# Exploring a minibinder for ATP synthase subunit s

The target is mitochondrial ATP synthase subunit s from Chironomini.

Target sequence: MFSQLKISSSLFKPVHSGRQFFWWVNMMFNRVDGERIKALGHDRCTAEWLLRNGSCVKFTSAPNPLCDYNLLPPENSKFFVQEIIAEDAGISHIGFSHIKGCTKLEKIVLKNCGYIEDEALEYLKYRKDSLKHLELIDCKNLTDSGLRCLKDLNLKTLVITNVPYVKDFEGIKAELKAALKDCDVKMEQ

Starting binder sequence: MREEFLFNKRTFFRRFRKNRRWRLRFFKRNLDEFEEIIEELEEESEDNEDELEFPKDLLKFVLRN

Every structure and outcome here is a computed prediction, and none has been checked by experiment.

## 1. Ile37Val

What does Ile37Val do in the binder's second helix? The modelled interface deteriorates relative to the starting design. Valine still touches target Trp24, but with one carbon fewer it may fill the space beside the ring less well. Elsewhere, binder Phe27 loses contact with target Val25. Ile37 stays.

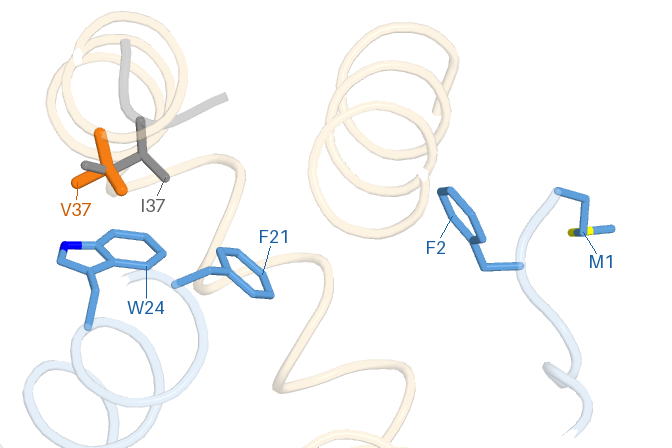
Ile37Val near target Phe21 and Trp24, with the old side chain in gray, the new one in orange and target residues in blue. In every panel, a dashed line is a polar contact in that particular model; a bond that most other predictions lack is treated as absent in the text.

## 2. Leu6Ala

How does Leu6Ala, in the first helix, compare with the starting design? Predicted binding is about the same. Leucine lies against target Gly114 and Tyr115, and its backbone hydrogen-bonds to Tyr115, whereas alanine only grazes the target. The binder shifts and its Phe5 reaches Tyr115, which may offset the loss. The mutation is not kept.

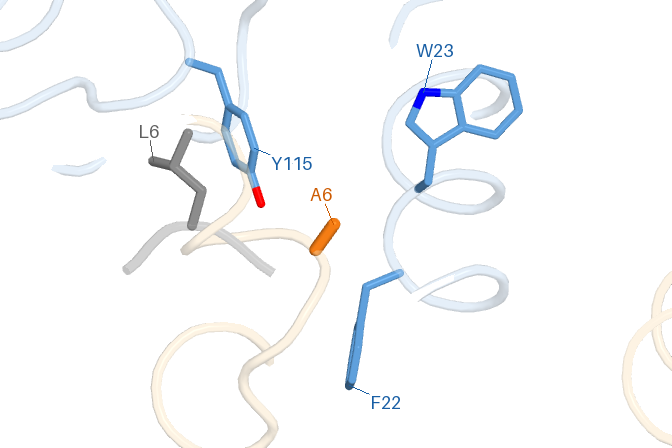
Leu6Ala near target Phe22, Trp23 and Tyr115, with the old binder superimposed on the new pose.

## 3. Phe12Tyr/Asn19Asp

What follows from Phe12Tyr/Asn19Asp, in the first helix and the loop after it? The pair is predicted to diminish binding. Tyrosine keeps phenylalanine's contacts with target Phe22 and Val25. Aspartate gives up asparagine's hydrogen bond to the backbone of target Arg52 and brings a negative charge close to target Asp68. Repulsion is plausible, but this variant cannot separate the two mutations, and both are dropped.

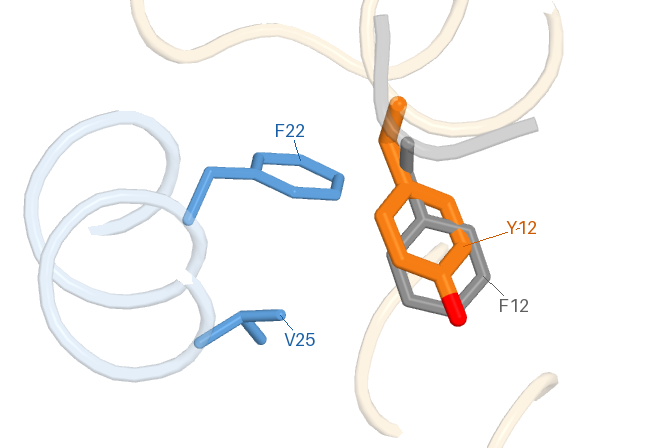
Phe12Tyr beside target Phe22 and Val25.

## 4. Asn19Trp/Phe26Trp

How does the binder respond to Asn19Trp/Phe26Trp? The modelled interface deteriorates sharply, and the variant cannot be placed reliably on the target. In the starting design, loop residue Asn19 bonds to the backbone of target Arg52, while Phe26 in the second helix rests against target Met28 and Phe29. Either tryptophan might crowd its site, though no dependable structure shows this. Neither is kept.

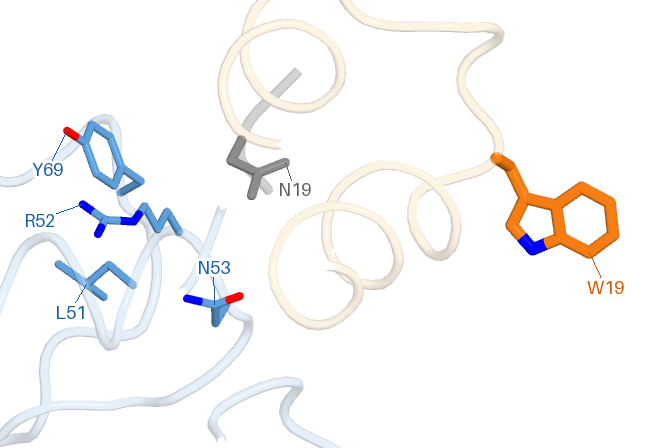
Asn19Trp near target Arg52, Asn53 and Tyr69, with the variant overlaid on the earlier pose.

## 5. Leu41Met

What is the effect of Leu41Met, late in the second helix? It is predicted to boost binding. Leucine touches target Ser17, Gln20 and Phe21; methionine keeps the latter two and trades Ser17 for Gly18. Binder Ile37 and Phe54 also reach target Phe21, so the flexible, unbranched chain may let its neighbours settle around that ring. This variant becomes the best design so far.

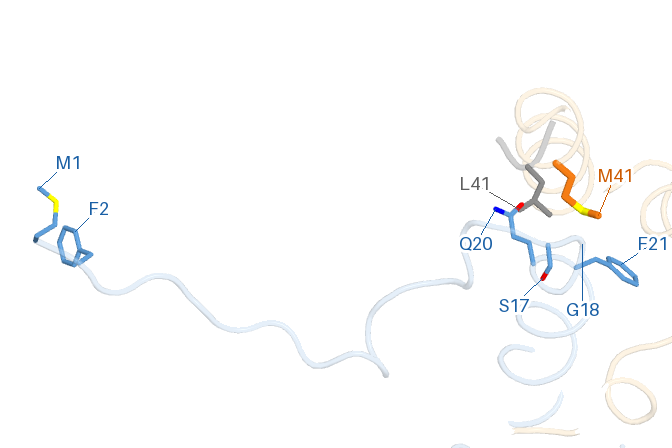
Leu41Met among target Ser17, Gly18, Gln20 and Phe21.

## 6. Lys18Arg

With Met41 in place, what does Lys18Arg do at the end of the first helix? The modelled interface deteriorates. Lysine lies against target Asp68 and forms a backbone-to-backbone hydrogen bond with target Tyr69. Arginine only brushes the target loop from Cys67 to Asn70. The charge is unchanged, so its broader tip may be the poorer fit. Lys18 remains.

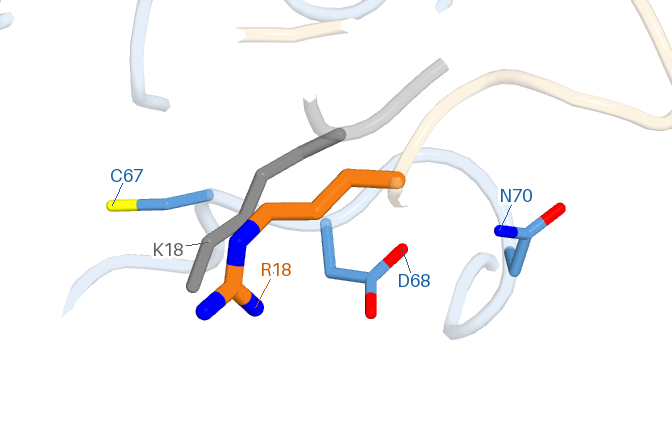
Lys18Arg beside target Cys67, Asp68 and Asn70.

## 7. Glu51Asp

Where does Glu51Asp, in the third helix, leave the design? Predicted binding hardly changes. The shorter aspartate still touches target Gly18 but lacks glutamate's hydrogen bond to its backbone. That bond seems to contribute little, perhaps because water is an equally good partner. The best design so far keeps Glu51.

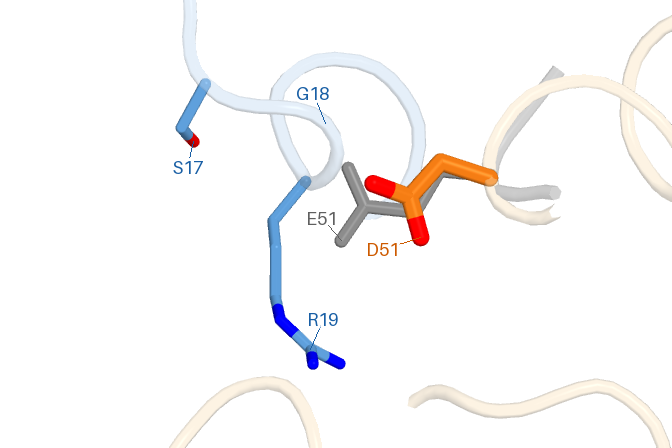
Glu51Asp near target Ser17, Gly18 and Arg19.

## 8. Trp22Leu

What comes of Trp22Leu, early in the second helix? The modelled interface improves greatly. Tryptophan touches target Phe29, Arg52 and Tyr69, and leucine keeps Arg52 and Tyr69. As the binder shifts, its Arg23 meets target Phe29 and replaces binder Asn19 in bonding to the backbone of target Arg52. Binder Arg15 also gains a hydrogen bond to the backbone of target Ala89.

The bulky ring may have kept the binder from this seating. Leu22 joins Met41 in the best design so far.

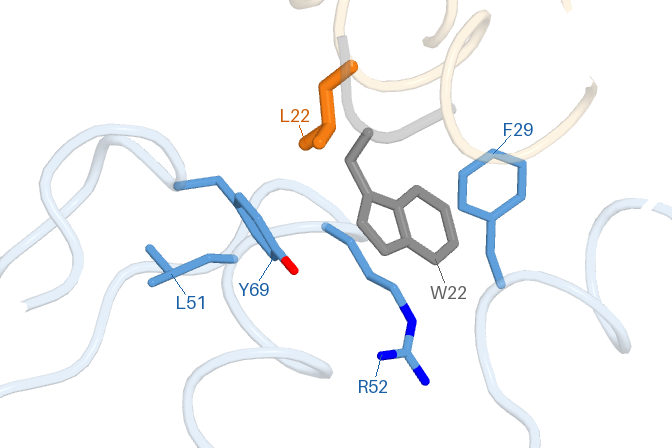
Trp22Leu beside target Phe29, Arg52 and Tyr69.

## 9. Phe27Thr

How does Phe27Thr fare in the same helix? It is predicted to diminish binding severely, leaving the binder's position uncertain. Phenylalanine covers a hydrophobic patch of target Trp24, Val25, Met28 and Phe29. Small, polar threonine probably cannot fill that space, and it is also less suited to a helix. Phe27 is retained.

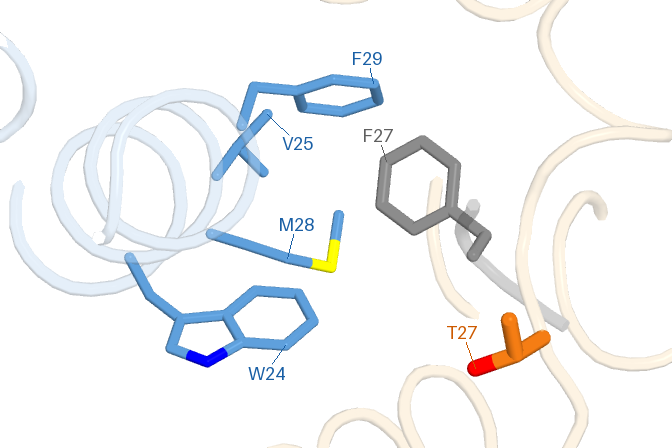
Phe27Thr near target Trp24, Val25, Met28 and Phe29, with the variant overlaid on the earlier pose.

## 10. Asn8Asp/Glu44Thr

What happens with Asn8Asp/Glu44Thr, in the first and second helices? The modelled interface deteriorates. At binder position 8, both side chains only skim target Phe22. Glu44 hydrogen-bonds to target His16, while the shorter threonine makes no lasting contact. The missing bond could explain the decline, but the new charge at position 8 may also matter. The pair is set aside.

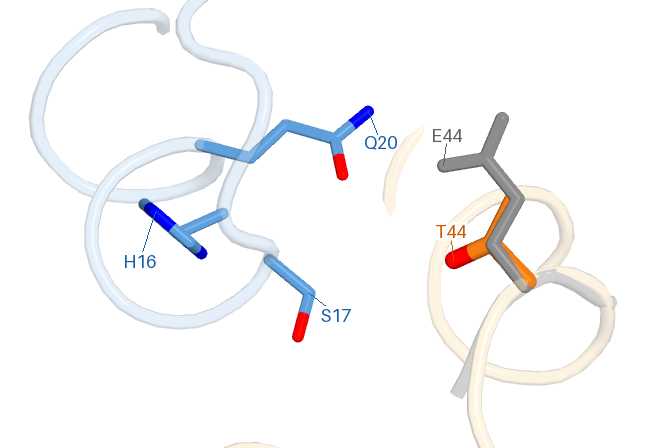
Glu44Thr near target His16, Ser17 and Gln20.

## 11. Phe7Tyr

What does Phe7Tyr do in the first helix? The modelled interface deteriorates so far that no trustworthy arrangement emerges. Phenylalanine sits among target Phe22, Trp23, Asn26 and Tyr115. In this seating, the added hydroxyl may lack room or a hydrogen-bonding partner. The best design so far is unchanged.

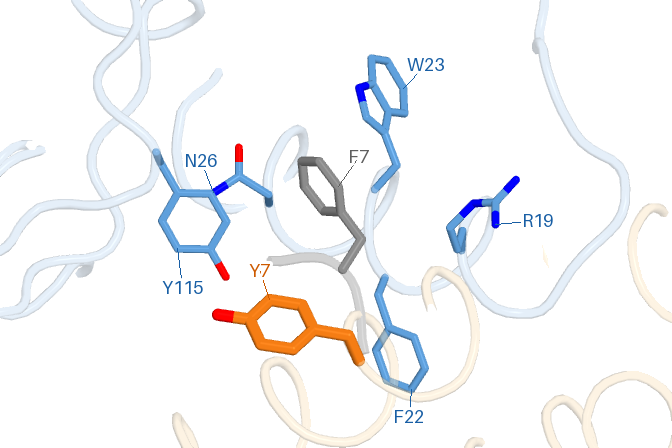
Phe7Tyr near target Phe22, Trp23, Asn26 and Tyr115, with the variant overlaid on the earlier pose.

## 12. Phe12Tyr

How does Phe12Tyr behave on its own? It is predicted to diminish binding. The ring still touches target Phe22 and Val25, but the binder moves and its Arg23 loses the hydrogen bond to the backbone of target Arg52. These nonpolar neighbours probably offer a hydroxyl little, so this mutation may also have contributed to the decline in variant 3. Phe12 stays.

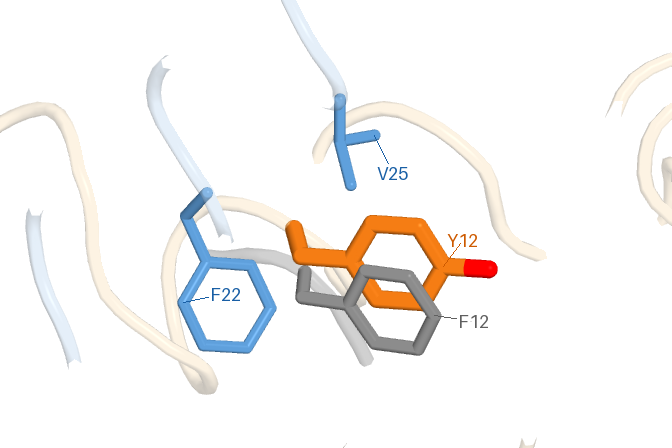
Phe12Tyr alongside target Phe22 and Val25.

## 13. Phe7Tyr/Arg15Met

What results from Phe7Tyr/Arg15Met, both in the first helix? The modelled interface improves. Arg15 forms a salt bridge with target Asp88, bonds to the backbone of Asp88 and Ala89, and touches target Tyr115. Methionine instead lies against target Asn53 and Gly54. The binder shifts, and its Tyr7 leaves phenylalanine's site by target Phe22 and Trp23, stays against target Tyr115 and hydrogen-bonds to the backbone of target Gly114. Binder Phe5 and Asn8 now meet target Phe22, with Asn8 also bonding to Tyr115.

Since Phe7Tyr alone fares so poorly, replacing arginine may free the helix to move to where the hydroxyl has a partner. Arg15Met is never tried alone, so its separate effect is unknown. Both mutations enter the best design so far.

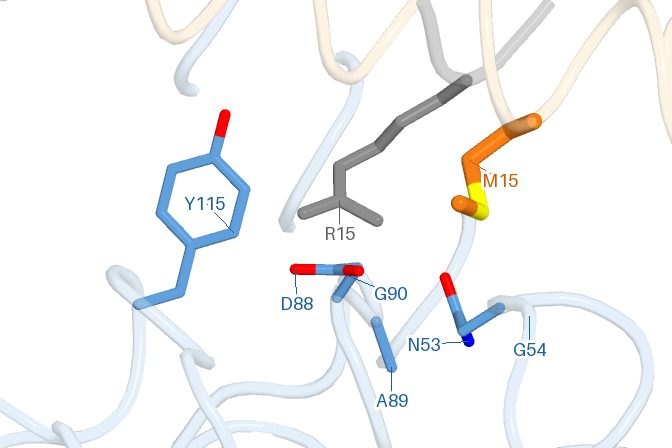
Arg15Met among target Asn53, Gly54, Asp88, Ala89 and Tyr115.

## 14. Arg23Thr

What is the effect of Arg23Thr in the second helix? This mutation is predicted to diminish binding. Threonine preserves the contact with target Phe29 but loses arginine's hydrogen bond to the backbone of target Arg52, probably for lack of reach. Bonds from binder Asn19 to target Asn70 and from binder Glu33 to target Trp24 also disappear. Arg23 is kept.

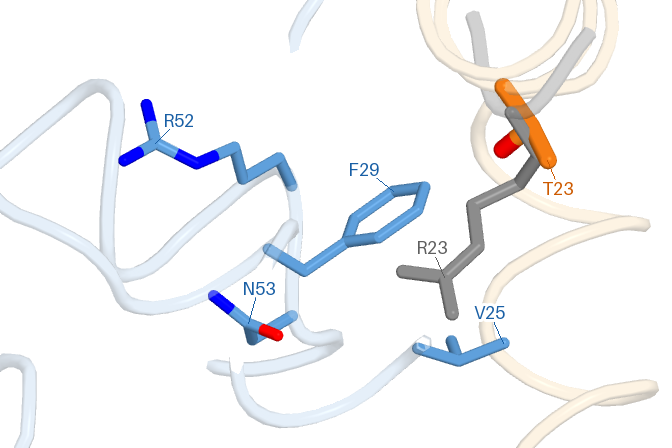
Arg23Thr near target Phe29, Arg52 and Asn53.

## 15. Phe26Trp

How does Phe26Trp fare by itself? The modelled interface holds roughly steady. Tryptophan keeps phenylalanine's contacts with target Phe29 and Arg52 and adds target Met28, with no clear benefit. This tolerance points toward Asn19Trp as the difficulty in variant 4, although the surrounding design has since changed. Phe26 remains.

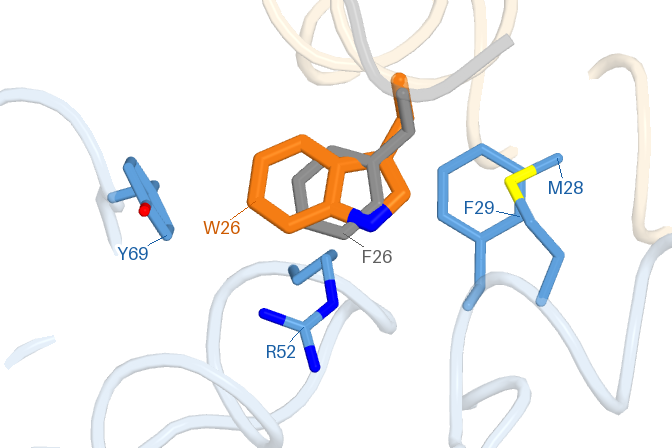
Phe26Trp beside target Met28, Phe29 and Arg52.

## What the predictions favor

The best design overall is variant 13, carrying Phe7Tyr/Arg15Met/Trp22Leu/Leu41Met. Its interface is modelled with confidence and is predicted to be much better than the starting one.

Final binder sequence: MREEFLYNKRTFFRMFRKNRRLRLRFFKRNLDEFEEIIEEMEEESEDNEDELEFPKDLLKFVLRN

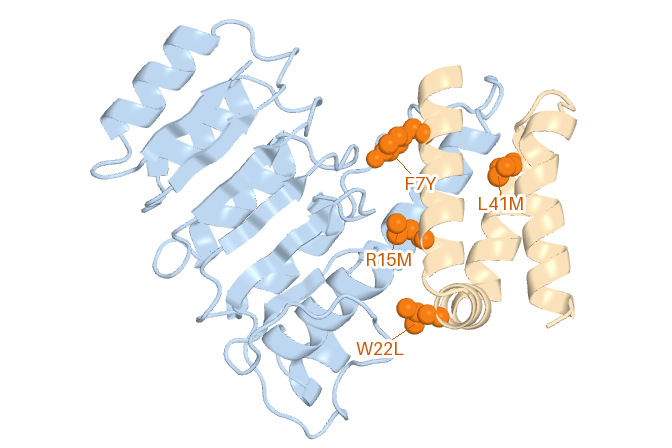
The final complex, with the target in pale blue, the binder in pale orange and side chains that differ from the start as orange spheres.

The predictions favor hydrophobic cover for the target helix bearing Phe21, Phe22, Trp24, Val25, Met28 and Phe29. The binder supplies it through a large nonpolar ring at 27, phenylalanine at 12, isoleucine at 37 and methionine at 41, supported by Phe5, Phe34 and Phe54. Either phenylalanine or tryptophan serves at binder position 26.

Near target Arg52 and Tyr69, the models prefer leucine to tryptophan at binder position 22, and a long hydrogen-bond donor, arginine, at 23. They also favor keeping binder Lys18 and, less certainly, Asn19 and Glu44. At target Gly114 and Tyr115, binder Tyr7 is favored when paired with Met15, which rests by target Asn53 and Gly54. Binder positions 6 and 51 appear more forgiving.

The predictions argue against shrinking binder residues 23, 27 or 37, adding a hydroxyl at 12, or introducing Tyr7 while Arg15 remains. An acid or a bulky ring at binder position 19 is also suspect, though each is tried only alongside another mutation.